# A minibinder on the surface of TsaE

The surface that this binder covered ran from an exposed loop bearing a phenylalanine, along a strand with accessible backbone groups, to a helical stretch mixing nonpolar and acidic side chains. It belonged to TsaE, a bacterial protein involved in making the tRNA modification threonylcarbamoyladenosine.

Target sequence: MSGAAQPTRSRRLVSPSPEETHRLGVKLGQLLQPGDFVGLVGDLGAGKTHLVRGVAEGAGVAQSEVASPTFAIVYPYEGRIPLYHADLYRLTDYDELYATGFLDLVGGDHAMLVEWLDRIPQAAPRDFLRVTLRHAGEDARSLDVEAFGARPAALLEAWLG

Starting binder, 63 residues: SIRDKYFTPKQFKKMSKLARKMFKNFLRRNPGAKGDKKSLKKFLKLVFGNEDLQEIILEKLLK

The two are predicted to dock like this:
């Protein structure tokens, strides 16, 4: 999956602030549909938290329901559509992921937002959106967005143009 | 209670329901693990990073 595959569509942009990163998340969350899989890549402090909270807000999830991802690998949210929020940081390989029953959640009637996807790239389905966040000075973050497949490409276009 | 440290009652109900769904999915792929407490504990250790949560969910799943 993550090897030599080329995205169907990609975009690069800079978010100047945590507030803009959050707003980008809100817009993405408003566009999510069942079956969408969004993988997040980035080091600690790279802005994943702000983006995740934005996505949950845009999907209609009450902010009091948004969990910090330290105690479980998957959190279920109920918003405009069902949303699973996963964090793969604690898992070491595909075998461990398989043993959790996670893979049967992929491609269902939920949207999925998966942090630390680079820990186990095989967690991603064939069609997905990958967002890589990096520091770009002070409060700024760069976002590299890669869409794999037709629906993820349409999602990217609606999100970022 | 210990679970209140991690979740509201509403969140815990949702987490318990999801854990049961994931365990059923695991068993569907691994039918030889059905009724195997060792397999259930391994599953819980992978899904939940806290031993207290593992025990609380274990009790829910065994009912």
């Amino acid at each position: 999956m993550s090897g030599a595959a080329q995205p169907t569509r990609s975009r690069r942009l800079v978010s100047p602030s945590p507030e803009e990163t959050h707003r980008l998340g809100v817009k993405l969350g408003q566009l999510l549909q069942p079956g969408d899989f969004v993988g997040l890549v980035g080091d600690l402090g790279a802005g994943k938290t702000h983006l995740v909270r934005g996505v949950a807000e845009g999907a209609g999830v009450a902010q009091s329901e948004v969990a910090s991802p330290t105690f479980a690998i998957v959190y279920p949210y109920e918003g405009r559509i069902p949303l699973y929020h996963a964090d793969l940081y604690r898992l070491t390989d595909y075998d461990e992921l398989y043993a959790t029953g996670f893979l049967d959640l992929v491609g269902g009637d939920h949207a999925m937002l998966v942090e630390w996807l680079d820990r186990i790239p095989q967690a991603a389905p064939r069609d997905f959106l990958r967002v890589t966040l990096r520091h770009a000075g002070e409060d700024a973050r760069s976002l590299d967005v890669e869409a794999f497949g037709a629906r993820p490409a349409a999602l990217l276009e609606a999100w970022l143009g | 209670s210990i679970r209140d440290k991690y979740f509201t009652p509403k969140q815990f109900k949702k987490m318990s329901k999801l854990a049961r769904k994931m365990f059923k999915n695991f068993l569907r792929r691994n039918p030889g693990a059905k009724g195997d407490k060792k397999s259930l504990k391994k599953f819980l250790k992978l899904v939940f990073g806290n031993e207290d949560l593992q025990e609380i969910i274990l009790e829910k799943l065994l009912k």

The binder's second helix lay across the target's strand and helical stretch. Its third helix and the following loop hydrogen-bonded to the backbone of target Ile73 and Phe71, while its first and fourth helices touched Phe71.

All structures, and all verdicts on whether binding rose, fell or held, were computed rather than measured. Each round made one or two swaps in the parent, meaning the best design so far, and only a variant that came out ahead replaced it.

## The target's helical stretch and nearby loops

Round 1 changed binder Asn25 to Phe, in the second helix, and came out far behind in the prediction. The asparagine had rested against target Asp104. The variant could not be placed reliably on the target, so there were no new contacts to read. A large, rigid ring may have been hard to accommodate beside that acidic residue.

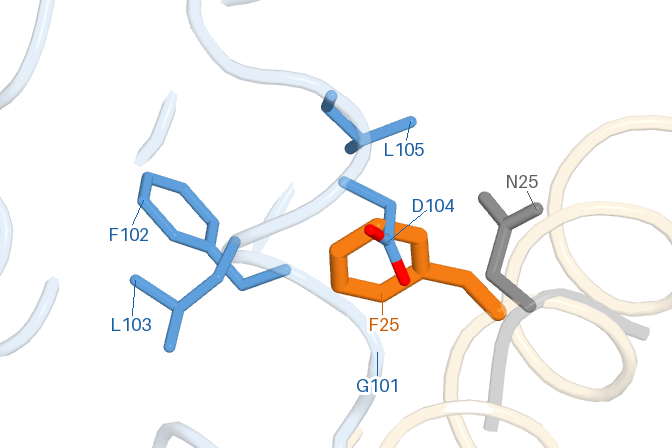
Binder Asn25 to Phe, laid onto the parent's pose near target Gly101, Asp104 and Leu105, with the old side chain gray, the new one orange and target residues blue. Dashes in these pictures mark polar contacts in a single prediction; the description keeps to bonds found in a majority of the models.

Round 2 paired Val47 to Ile, in the binder's third helix, with Gly49 to Lys in the next loop, and the prediction put it level with the parent. Both positions kept their hydrogen bonds, to target Ile73 and Phe71 respectively. These joined backbone to backbone, a kind of bond that can survive a change of side chain. The lysine also reached target Arg90, while other contacts came and went. Neither swap was kept.

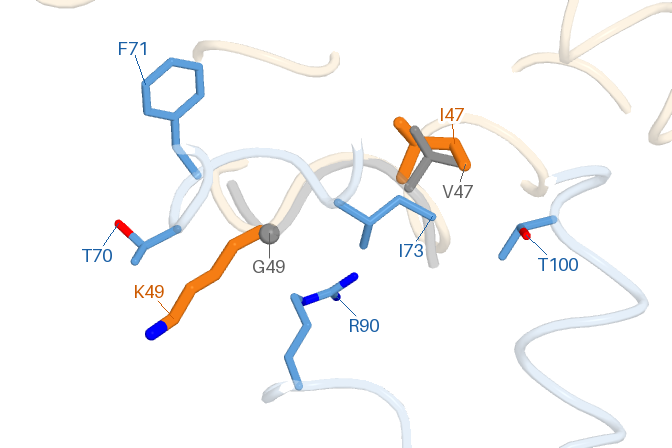
Binder Val47 to Ile and Gly49 to Lys, with target Phe71, Ile73, Arg90 and Thr100.

In round 3, Phe43 to Trp and Leu46 to Phe, both in the binder's third helix, came out behind in the prediction. The tryptophan stayed against target Thr100 and added hydrogen bonds to the backbone there and at Ala99. Binder position 46, however, lost its contacts with those residues and its backbone hydrogen bond to target Arg90, retaining only target Glu96. The losses may have outweighed the gains, though neither swap was tested alone.

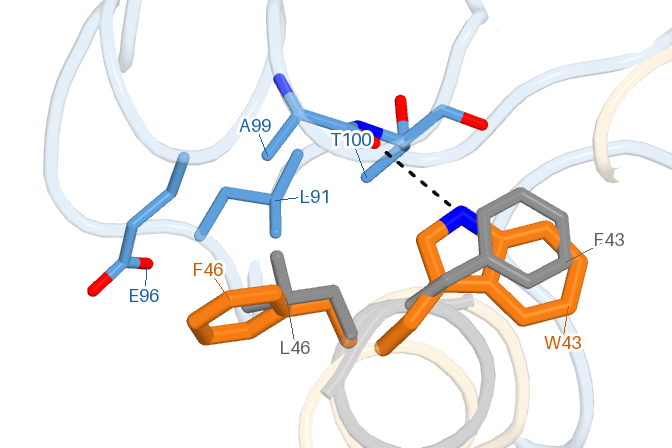
Binder Phe43 to Trp and Leu46 to Phe, with target Leu91, Glu96, Ala99 and Thr100.

## The target's strand and the Phe71 loop

Round 4 changed Met15 to Phe in the binder's second helix and fell behind in the prediction. Methionine had lain against target Tyr75 and Pro76, and the ring kept both while adding Ala72. Elsewhere, binder Phe7, Phe26 and Phe43 lost touch with the target, although binder Asn25 and Asn30 gained contacts. One reading is that the stiffer side chain fitted locally but shifted the seating of the whole binder.

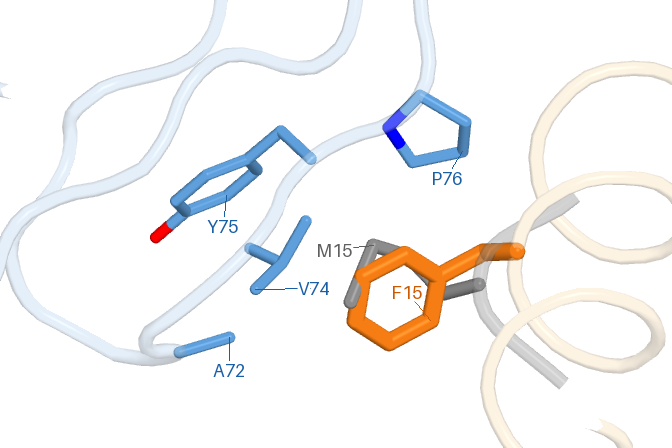
Binder Met15 to Phe, beside target Ala72, Val74, Tyr75 and Pro76.

Round 5 combined Leu18 to Tyr, in the binder's second helix, with Phe48 to Ala, in the loop after the third. The prediction placed it far behind. Leu18 had nestled among target Val74, Pro76, Tyr84 and Leu105, and Phe48 had covered target Ala72. No trustworthy arrangement of the complex emerged for the variant. Crowding a nonpolar site with tyrosine, stripping away the loop's ring, or both could have been responsible.

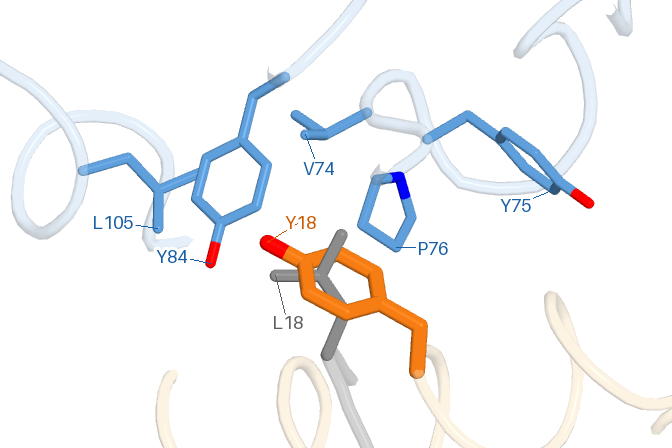
Binder Leu18 to Tyr, among target Val74, Pro76, Tyr84 and Leu105.

Phe7 to Leu, in the loop after the binder's first helix, left the prediction about even in round 6. The phenylalanine had touched target Tyr75, whereas the leucine met target Phe71. One nonpolar contact apparently stood in for another, and the starting design remained the parent.

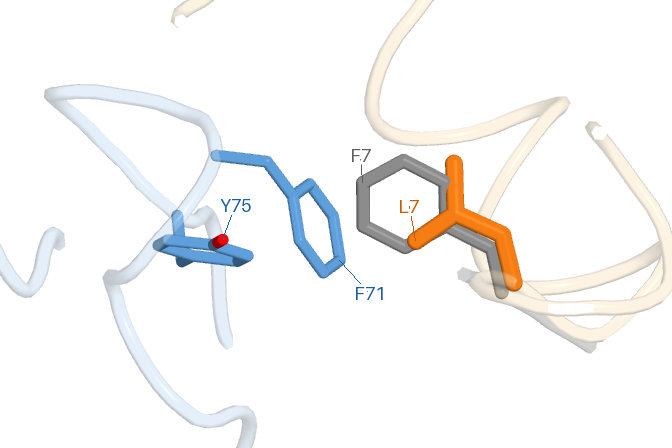
Binder Phe7 to Leu, with target Phe71 and Tyr75.

Round 7 changed Met15 to Gln in the binder's second helix and came out ahead in the prediction. Methionine's contacts with target Tyr75 and Pro76 gave way to a hydrogen bond with the backbone of target Val74, and binder Arg29 picked up target Leu103. Glutamine has roughly methionine's reach but ends in an amide, which can pair with an exposed strand backbone. That plausibly suited the site better than the bulk of phenylalanine had. Gln15 was carried forward.

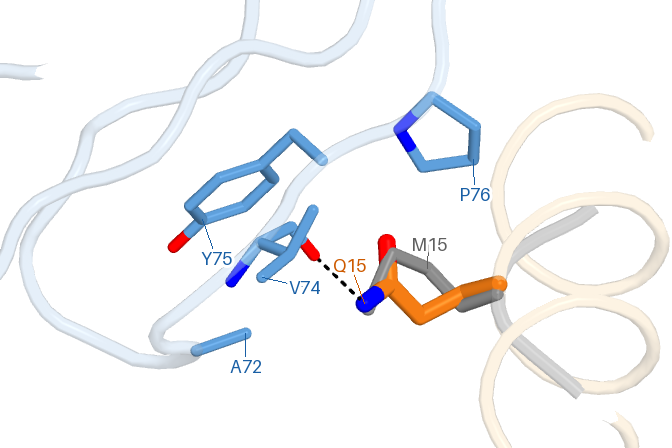
Binder Met15 to Gln, beside target Ala72, Val74, Tyr75 and Pro76.

Round 8 made two binder swaps, Asn50 to Met in the loop before the fourth helix and Leu53 to Phe within that helix, and ended up behind in the prediction. The methionine settled against target Phe71, which asparagine had only grazed. The new ring at 53, though, did not maintain leucine's contact with Phe71, and binder Val47 no longer nestled against target Ile73. The added bulk may have disturbed this corner, but the two effects could not be separated.

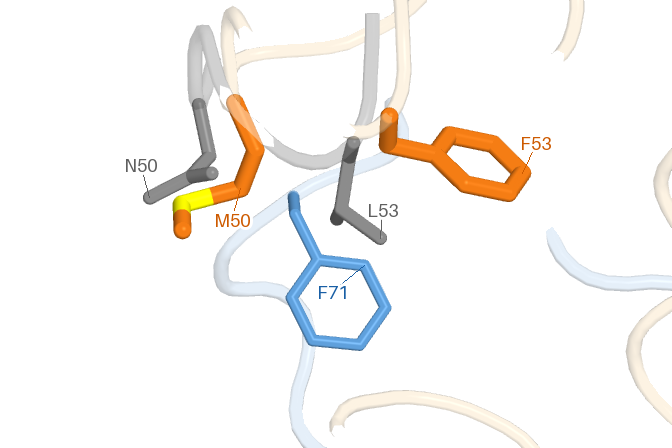
Binder Asn50 to Met and Leu53 to Phe, around target Phe71.

In round 9, Lys14 to Leu in the binder's second helix and Lys60 to Glu in its fourth together moved ahead in the prediction. Lys14 had touched only target Glu78 in the parent, while leucine lay along Pro76, Tyr77 and Glu78. Binder Lys21 lost its hydrogen bond to target Tyr84, and position 60 had no lasting contact in either form. Broader coverage of the strand was a possible explanation, but the pair also made the binder less positive, so neither swap could claim the credit. Both entered the parent.

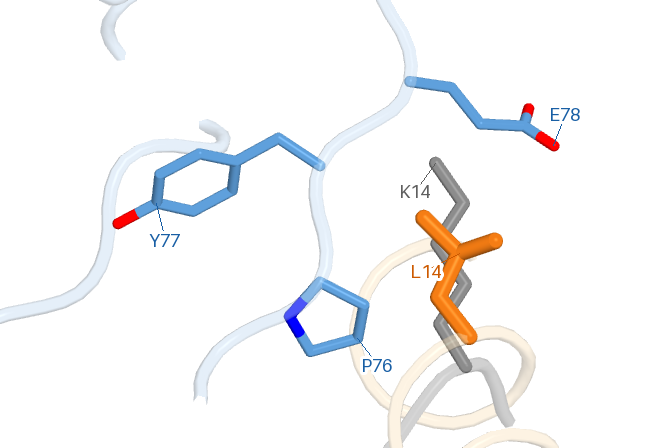
Binder Lys14 to Leu, along target Pro76, Tyr77 and Glu78.

Round 10 returned Gln15 to Met and changed Lys21 to Ile, both in the binder's second helix, and came out level in the prediction. Methionine gave up the bond to target Val74 and regained Tyr75 and Pro76. The isoleucine only brushed target Leu105, where lysine had rested, and binder Val47 lost target Thr100. After round 7, a setback might have been expected, and the contacts did not explain its absence. Perhaps isoleucine compensated, or glutamine mattered less in this parent, which was retained.

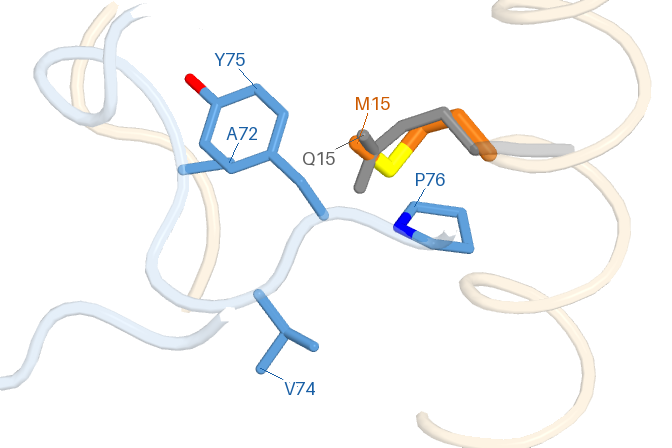
Binder Gln15 to Met, beside target Ala72, Val74, Tyr75 and Pro76.

## Around the rim: target Asp104, Phe71 and Glu78

With Asn25 to Leu in the binder's second helix, round 11 drew even in the prediction. Leucine still touched target Asp104 but lost asparagine's contact with Gly101, including a hydrogen bond to its backbone. A salt bridge between binder Arg28 and target Asp104 also disappeared. This tolerance suggested that the trouble in round 1 lay in phenylalanine's size or shape more than in the loss of a polar group. Asn25 stayed.

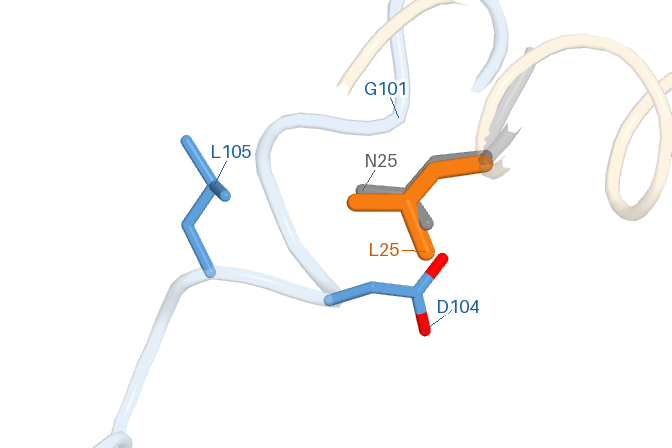
Binder Asn25 to Leu, near target Gly101, Asp104 and Leu105.

Round 12 joined Ala33 to Glu, in the loop after the binder's second helix, with Leu53 to Val in the fourth, and the pair came out ahead in the prediction. Valine kept the contact with target Phe71, and binder Phe7 and Phe48 now met that ring too. Position 33 made no persistent contact before or after. A smaller residue at 53 may have let its neighbors close in, which would fit round 8, though a contribution from the glutamate could not be excluded. Both swaps were carried forward.

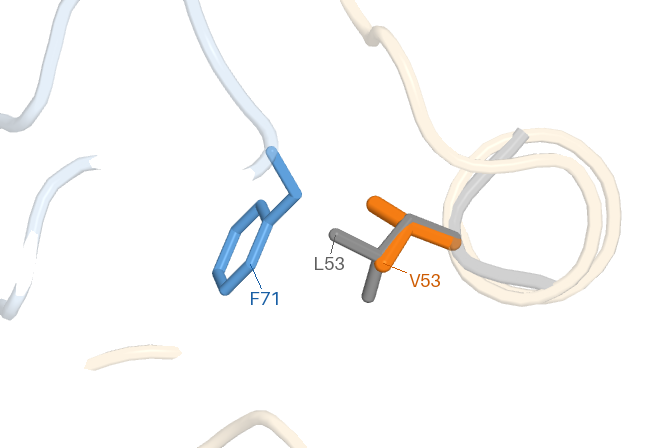
Binder Leu53 to Val, next to target Phe71.

Round 13 swapped Arg28 to Lys in the binder's second helix, and the prediction hardly moved. Both side chains are positive and both merely skimmed target Asp104, so little changed at the interface. The parent kept its arginine.

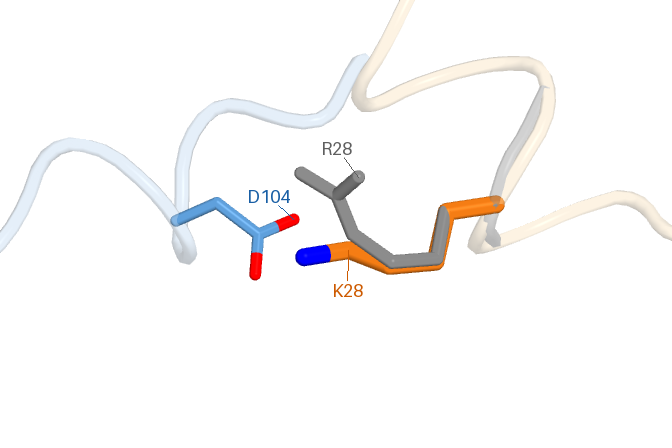
Binder Arg28 to Lys, near target Asp104.

Ile2 to Lys in the binder's first helix and Leu14 to Asn in its second came out level in the prediction for round 14. Position 2 had no stable contact either way. Asparagine held on to target Pro76 and Glu78 but lost Tyr77, which cautioned against reading round 9 as a strict need for a nonpolar residue at 14. Neither swap was adopted.

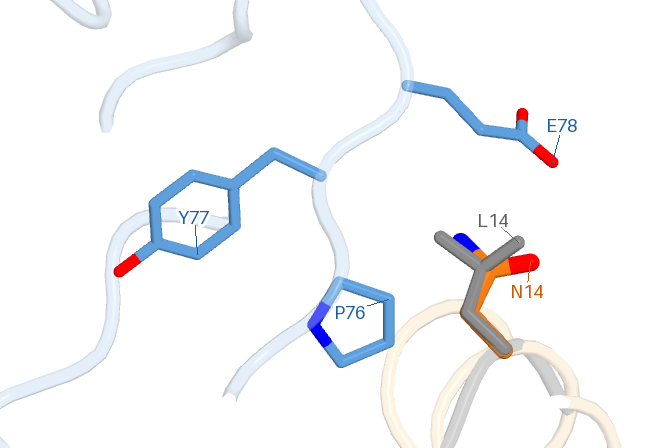
Binder Leu14 to Asn, along target Pro76, Tyr77 and Glu78.

Round 15 changed binder Arg28 to Asn and tied with the parent in the prediction. The shorter, neutral side chain lost even the glancing contact with target Asp104, so the charge at 28 seemed to contribute little. The parent was unchanged.

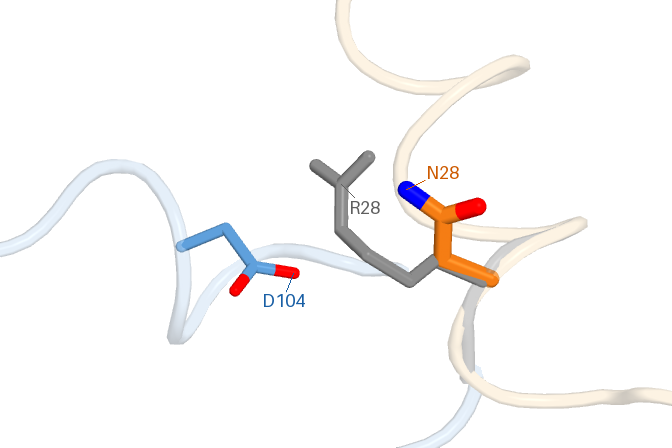
Binder Arg28 to Asn, near target Asp104.

Round 16 combined the binder swaps Arg28 to Lys and Gly49 to Lys, and landed neither ahead nor behind in the prediction. Lys28 again scarcely reached target Asp104. Lys49 preserved the backbone bond to target Phe71, leaned on Arg90 and formed a salt bridge with Glu96, while binder Gln15 gained target Pro76. In exchange, binder Leu46 lost its hydrogen bond to target Arg90, and binder Phe48 left target Phe71. The gains and losses appeared to cancel, and the swaps were not kept.

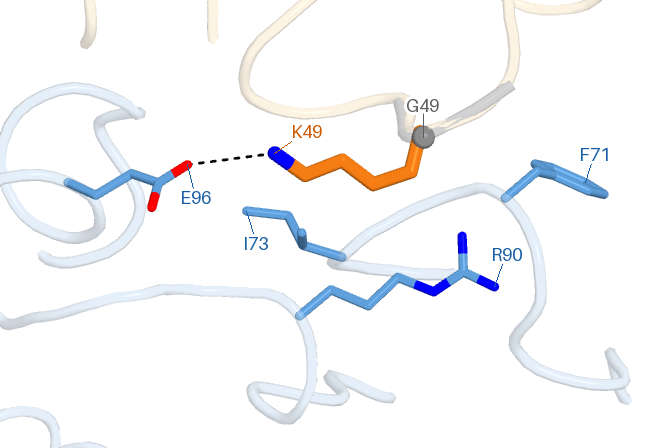
Binder Gly49 to Lys, with target Phe71, Ile73, Arg90 and Glu96.

## The whole interface

The best design was the variant from round 12, which came out far ahead of the start in the prediction, with a confidently modelled interface. It carried Lys14 to Leu, Met15 to Gln, Ala33 to Glu, Leu53 to Val and Lys60 to Glu.

Final binder: SIRDKYFTPKQFKLQSKLARKMFKNFLRRNPGEKGDKKSLKKFLKLVFGNEDVQEIILEELLK

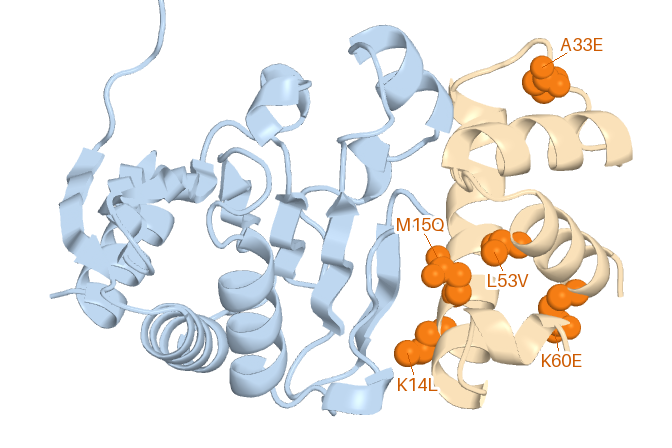
The final complex, with the target pale blue, the binder pale orange and side chains that differ from the start as orange spheres.

Along the target's strand, the predictions favored hydrogen bonds to the backbone beside a nonpolar center. Binder Gln15 bonded to target Val74, and the backbone of binder positions 47 and 49 bonded to target Ile73 and Phe71. Gln15 was the only swap to come out ahead alone, although its reversal was tolerated alongside Ile21. Binder Leu18 and Met22 formed the center, spanning target Val74 and Leu105, though Met22 was never varied.

Around target Phe71, the predictions favored a cluster of binder rings, Tyr6, Phe7 and Phe48, with a compact valine at 53. Leucine at binder position 14 covered the far end of the strand, where asparagine also served. Both Val53 and Leu14 arrived with a glutamate away from the interface, so their separate worth remained uncertain. On the target's helical side, binder Leu46 rested on target Ala99 and binder Arg29 paired with target Asp104, while binder position 25 accepted asparagine or leucine and 28 accepted each residue tried.

What the predictions disfavored was new aromatic bulk at the interface. Phenylalanine at binder position 15 came out behind, and at 25 far behind, as single swaps, and every pair that placed a new or larger ring at 18, 43, 46 or 53 also trailed. They favored moderately sized side chains that left room for the existing nonpolar contacts and backbone hydrogen bonds.